Mutating a nanobody against an aminoacyl-tRNA synthetase domain protein

The starting design is a 121-residue nanobody that rests all three CDRs on a largely hydrophobic patch of helices and loops. Its target is an aminoacyl-tRNA synthetase class I anticodon-binding domain-containing protein from Actinomycetota.

Target sequence: MVLLGEAPEMLAFLFTAGDAVVIEEDARATLKEGAADVLDAAIGALEPLEDFSAEPIQAALREAIVDGLGVKPRLAFGPLRVAVSGRRISPPLFESMEILGRESSLGRLRALRASL

Starting nanobody: EVQLVESGGGTVQPGGSLRLSCEVSGTNFRIYIMGWDRQAPGKQRELVATILLGSYTIYADSVKGRFAISRDKDKNTVYLEMNNLKPEDTAVYYCDVFWLDTRTGRRHRSWGQGTQVTVSS

In silico complex, binder last:
Amino acid sequence: MVLLGEAPEMLAFLFTAGDAVVIEEDARATLKEGAADVLDAAIGALEPLEDFSAEPIQAALREAIVDGLGVKPRLAFGPLRVAVSGRRISPPLFESMEILGRESSLGRLRALRASL
Amino acid sequence: EVQLVESGGGTVQPGGSLRLSCEVSGTNFRIYIMGWDRQAPGKQRELVATILLGSYTIYADSVKGRFAISRDKDKNTVYLEMNNLKPEDTAVYYCDVFWLDTRTGRRHRSWGQGTQVTVSS
Repeated sequence: MVLLGEAPEMLAFLFTAGDAVVIEEDARATLKEGAADVLDAAIGALEPLEDFSAEPIQAALREAIVDGLGVKPRLAFGPLRVAVSGRRISPPLFESMEILGRESSLGRLRALRASL
Repeated sequence: EVQLVESGGGTVQPGGSLRLSCEVSGTNFRIYIMGWDRQAPGKQRELVATILLGSYTIYADSVKGRFAISRDKDKNTVYLEMNNLKPEDTAVYYCDVFWLDTRTGRRHRSWGQGTQVTVSS
């Protein structure tokens, strides 16, 4: 049991209820000025998104954050990764959101946003 | 539902190589995580390698640099290339698949029957 649990730590958030996701302290520490704006833009872009799959999610988020807020792509999605996975390093963000689905993904973004 | 068919196990000398395959078939499914677990006699089952959505890979520390997981995106088949095999790699290897039932939206986890890998001099 323990050995199996340790290896899937990177994947655990995919099987955790959205309100049970714990934000790690080192991940929270990476949130910089502007994280709230990034989260707000992401929520706004994803709420109306009809096709909740990885490529449309990526396109909507890039438009809202990279183009709309002028955030460099390398820096654009950190706050979202923290919100979704609770970790600083995680599996690919957009695919993870597709696996989680709309309700879980938005709930996680809103939970982190509310804590800021 | 899904059916998993593992193959490629066998007996090899230390330092040898094997390639495991797992083909997933069925109806109304979409696979999002594929991987391999193993269980040696008297030991607990442990994760060996996992691949998410066909590209992101995670390995147990004991196999990093020696094993490589890959997925054929067109065939729902996952492979484990095992190189520089050691006696401690002796185990039954299980294909481990997480999938979504596309009709119900429910998420499931399935294992294969296992394939024996034996590394002995």

Numbering is sequential along each chain, not an antibody scheme. The binder's Y32 lies against target I99, I33 and F98 against target F15, and L47 against target A7. In CDR2, L52, L53, Y56 and I58 together cover target L11, P91, P92, E95 and I99. Binder R107 hydrogen-bonds to the target's I99 backbone.

All structures and binding effects here are computed, and none has been measured. Each mutant is compared with the best design so far, which I call the reference.

In simulations of the complex, the CDR3 mutant W99R binds more favorably than the start and becomes the reference. Neither side chain steadily touches the target, but binder F98 now reaches target I99, and binder R109 reaches target F15. I infer an indirect effect on how the loop sits.

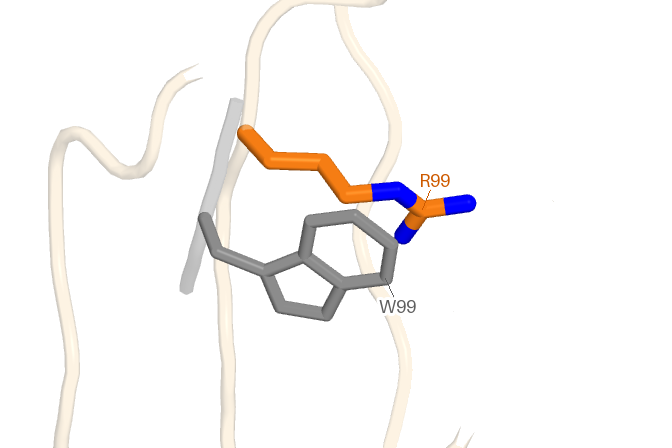
W99R, with the old side chain gray and the new one orange; target residues, blue in close-ups, are too distant to appear. Each close-up shows one of several predicted models, with close polar atoms joined by dashes; a bond that most other predictions lack is treated as absent in the text.

With S55T in CDR2, the interface is predicted to weaken, so serine stays. Neither residue makes a lasting target contact, which leaves the loss unexplained.

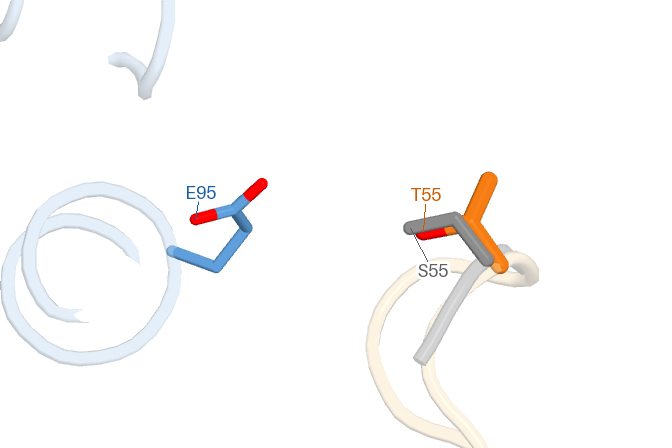
S55T beside target E95.

As I read the prediction, R107Q in CDR3 is a large loss for binding. No reliable pose emerges. Glutamine is shorter and uncharged, and may be unable to replace arginine's hydrogen bond to the target's I99 backbone.

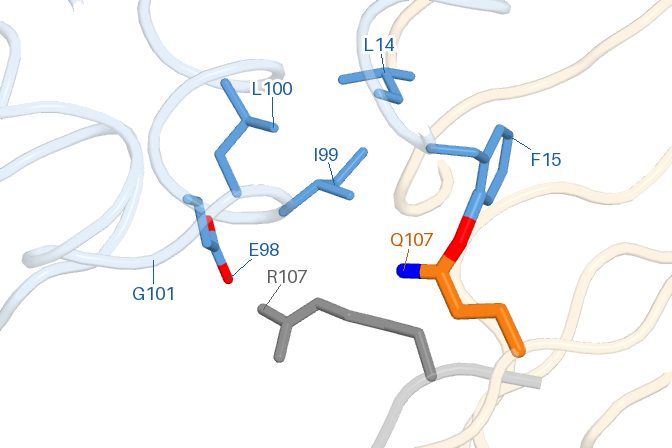
R107Q with target L14, F15 and E98 through G101.

If Y32L is made in CDR1, the nanobody is expected to bind better, and this mutant becomes the reference. Leucine keeps tyrosine's contact with target I99, while binder I33 gains one with target L14. The smaller side chain may let the loop settle closer.

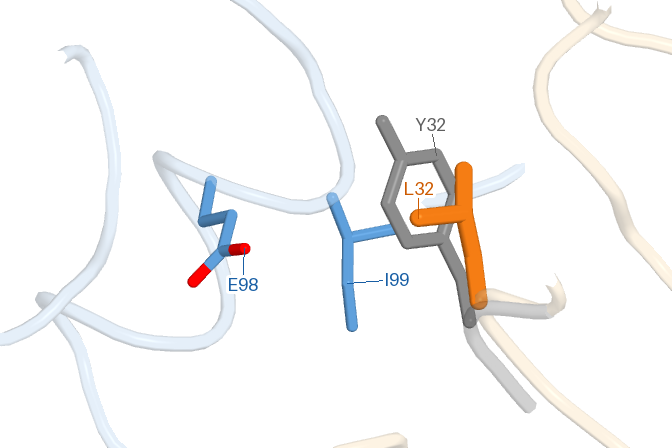
Y32L beside target E98 and I99.

Binding-wise, L53W/I58F/F98I is predicted to be severely impaired. The pose shifts. Binder W53 keeps the backbone hydrogen bond to target E95 but loses leucine's packing against E95, E98 and I99. Binder F58 trades target M10 for A7 while keeping L11, and binder I98 holds target F15 but loses I99. Reduced coverage of I99 is a plausible cause, though no single mutation can be blamed.

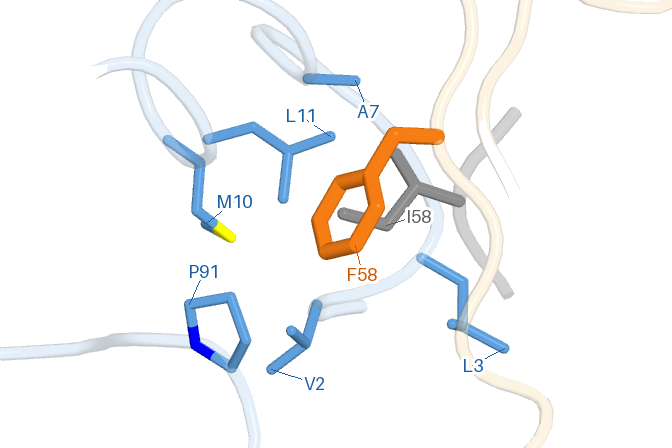
I58F from the triple mutant, with target residues including A7, M10 and L11.

The model estimates that T57K in CDR2 leaves binding about the same, so it is not carried forward. Neither threonine nor lysine engages the target steadily, which fits that result.

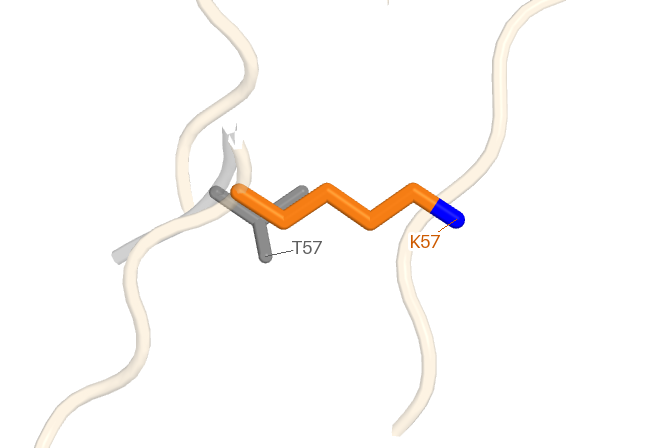
T57K, with no target residue near enough to draw.

In simulations, R107Y binds far less favorably than the reference. Arginine here hydrogen-bonds to the backbone of target E98 and I99, whereas the tyrosine mutant cannot be placed with confidence. Since glutamine also fails, I suspect this site needs arginine's reach and charged hydrogen-bond donors.

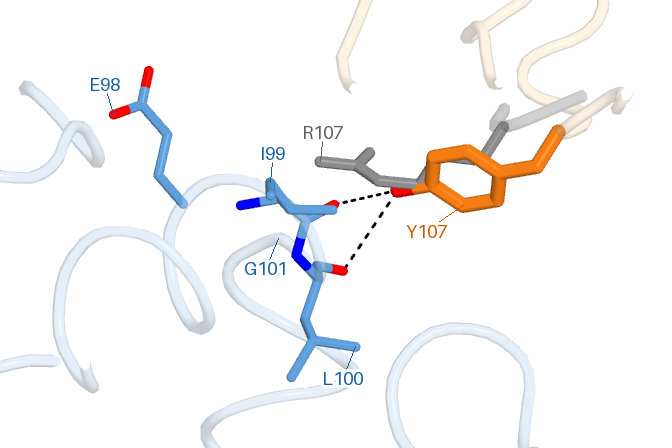
R107Y with target E98, I99, L100 and G101.

With L32I, the interface is expected to become much weaker. Leucine rests on target I99, but its isomer yields no dependable pose. Both are hydrophobic, so shape is the likely issue: isoleucine branches right next to the backbone.

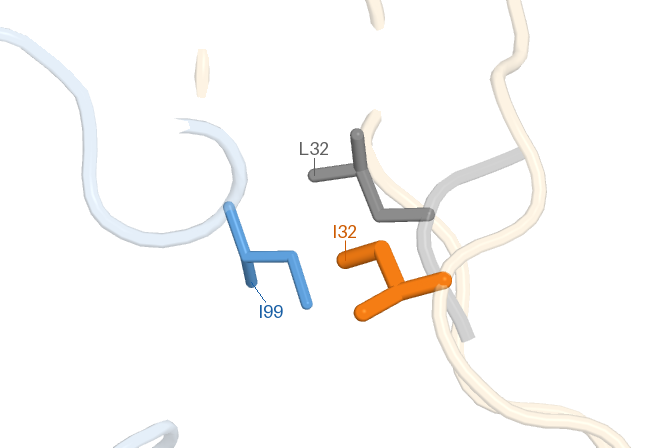
L32I beside target I99.

The way I see it, F98V is a large predicted loss. Phenylalanine spans target F15 and I99, while valine only grazes F15, and binder I33 loses target L14. Valine seems too short to fill this space.

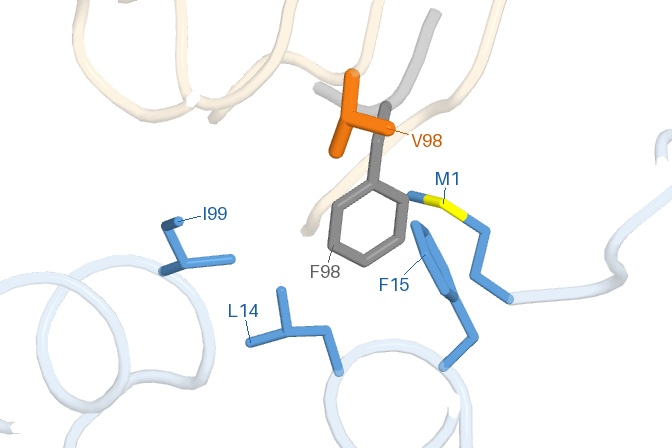
F98V with target M1, L14, F15 and I99.

If R30Q/S55T/I58V is made, the model has the nanobody binding better, and all three mutations enter the reference. In CDR1, Q30 gives up arginine's salt bridge to target E98 for a glancing contact. Binder T55 loses serine's faint touch on target E95, and binder V58 adds target A7 to M10 and L11. That broader packing might explain the gain, but the credit cannot be assigned, and S55T alone was unfavorable in an earlier background.

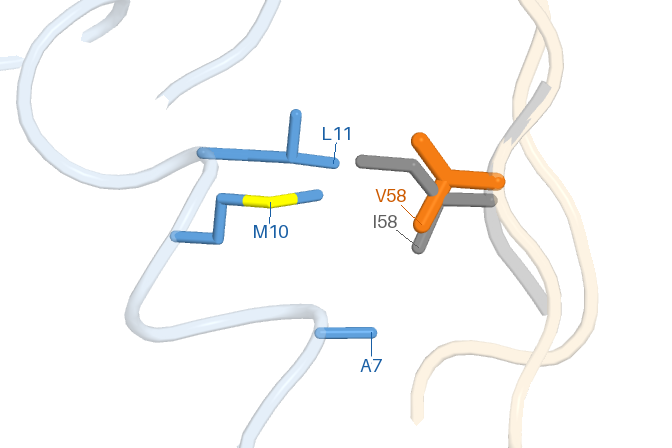
I58V from the triple mutant, with target A7, M10 and L11.

In terms of predicted binding, Y56W in CDR2 is badly impaired. Tryptophan keeps target P91 and P92 and adds M10, but the binder's framework residues Q44 and R45 lose target M1, L3 and L4. The larger ring may tilt the nanobody away from the target's N-terminus.

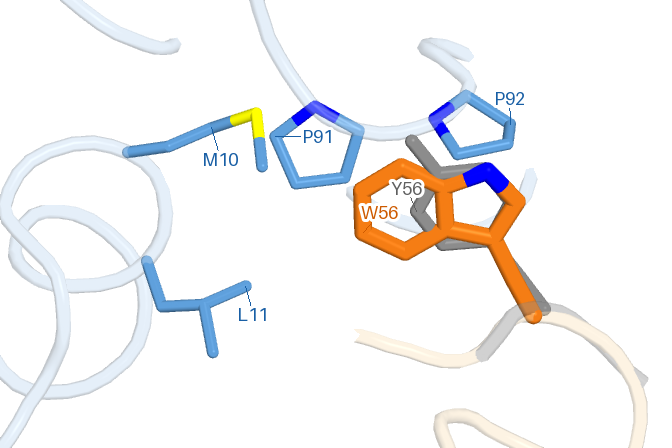
Y56W with target M10, L11, P91 and P92.

The model estimates that L52S in CDR2 greatly diminishes binding. Leucine sits among target L14, P91 and I99, whereas small, polar serine just brushes E95 and I99, probably leaving a hydrophobic gap. Binder R45 and W111 also lose target M1, and binder V58 loses target M10.

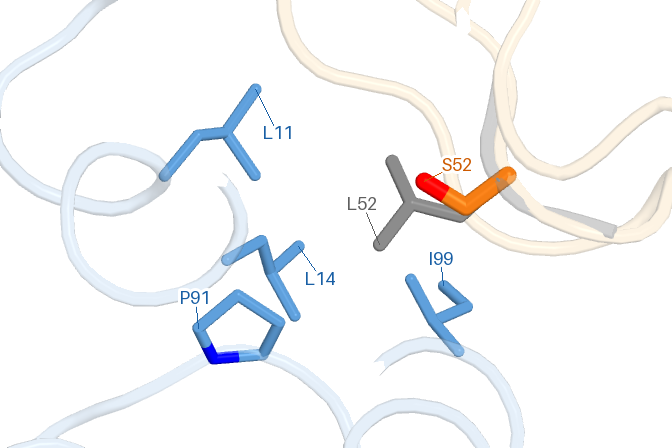
L52S with target L11, L14, P91 and I99.

In simulations, I33T/Y56G/R107L binds far less favorably than the reference, with no trustworthy pose. It replaces the side chains that cover target L14, F15 and I99, lie against P91 and P92, and hydrogen-bond to the I99 backbone. Any of these changes could be responsible.

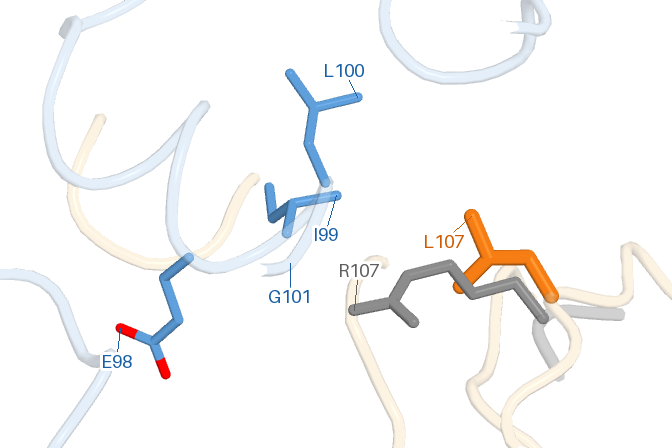
R107L from the triple mutant, laid onto the reference pose beside target E98 through G101.

With Y59N in CDR2, the modeled interface becomes weaker. Tyrosine only skims target A7, and asparagine makes no steady contact. Binder Q44 and R45 also lose target L4 and L3, so the ring may help position the framework.

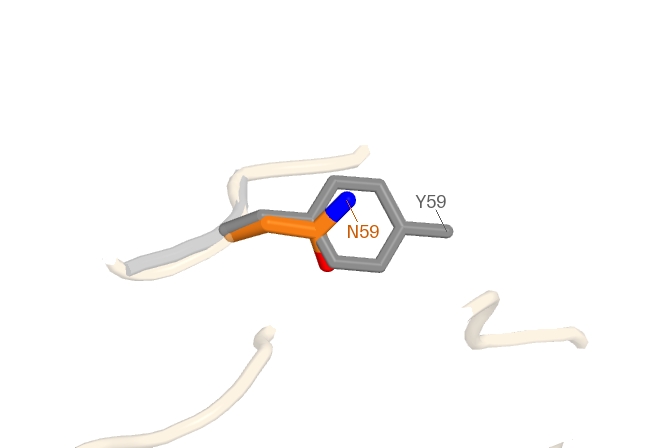
Y59N, with no target residue close enough to show.

My reading of the model is that Y59H/F98Y/R109I is a loss for binding. Binder H59 drops the light contact with target A7, binder Y98 keeps target F15 but loses I99, and binder I109 meets target V2 instead of F15. Binder I33, Q44 and R45 also lose target L14, L4 and M1, respectively. The three mutations' effects cannot be separated.

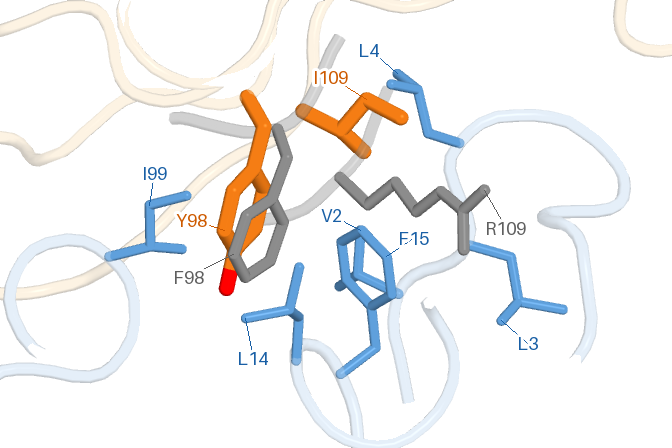
F98Y and R109I with target residues including V2, F15 and I99.

If L52H is made, the nanobody is predicted to bind much worse. Leucine's packing gives way to marginal contacts with target L11, L14, E95 and I99. Binder G54 gains a backbone hydrogen bond to target E95, but binder Q44 and R45 lose their N-terminal target contacts. As with serine, a polar residue seems ill-suited here.

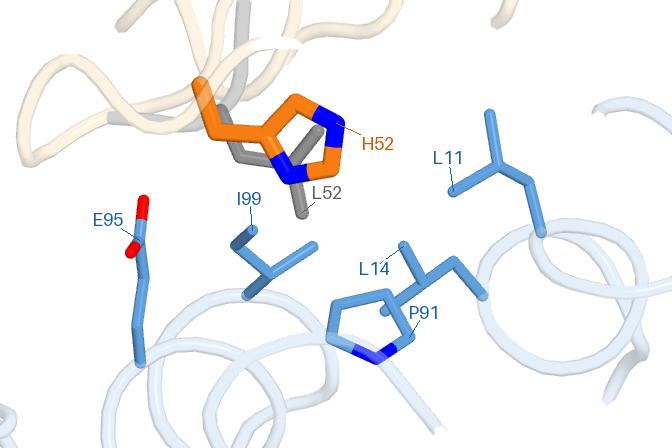
L52H with target L11, L14, P91, E95 and I99.

Binding-wise, F98G is computed to be severely impaired. Glycine loses target I99 and hardly reaches F15, and the pose moves. Binder L47 gains target L11, but binder Q44, R45 and L52 lose target L4, L3 and L14. Together with F98V, this suggests the ring supports packing beyond its own contacts.

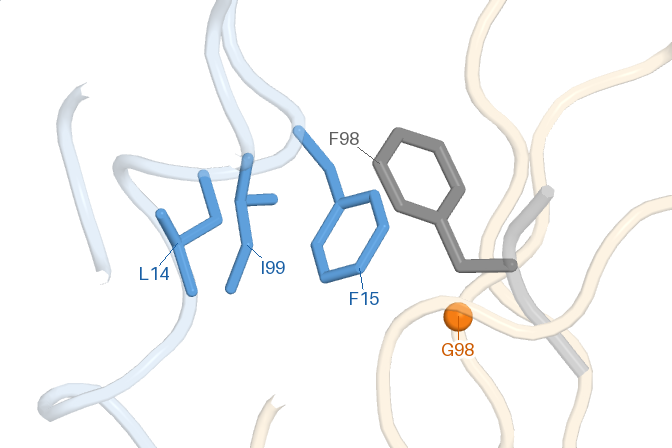
F98G with target L14, F15 and I99.

The best design overall carries R30Q/Y32L/S55T/I58V/W99R. It has a confidently modeled interface and is predicted to bind far better than the start.

Final nanobody: EVQLVESGGGTVQPGGSLRLSCEVSGTNFQILIMGWDRQAPGKQRELVATILLGTYTVYADSVKGRFAISRDKDKNTVYLEMNNLKPEDTAVYYCDVFRLDTRTGRRHRSWGQGTQVTVSS

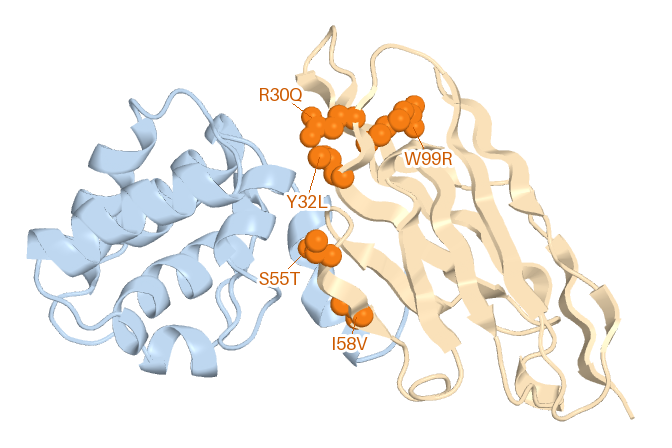
The final complex, with the target pale blue, the binder pale orange and the mutated side chains as orange spheres.

The predictions favor closely fitted hydrophobic side chains over target L11, L14, F15, P91 and I99. On the binder, that means leucine at 32 and 52, phenylalanine at 98 and tyrosine at 56, with arginine at 107 bonding to the target backbone. Binder I33, L53 and V58 extend the patch, though those positions change only in combined mutants. Binder R99 and Y59 appear to help indirectly, while framework Q44, R45 and W111 cover the target's N-terminus. Binder D61 sits near the like-charged target E6, a possible liability that no mutant probes.

What the predictions disfavor in the binder is a polar residue at 52, a smaller one at 98, isoleucine at 32, tryptophan at 56, or replacing R107. They also suggest judging a mutation across the whole interface, because a new local contact can come with several lost elsewhere.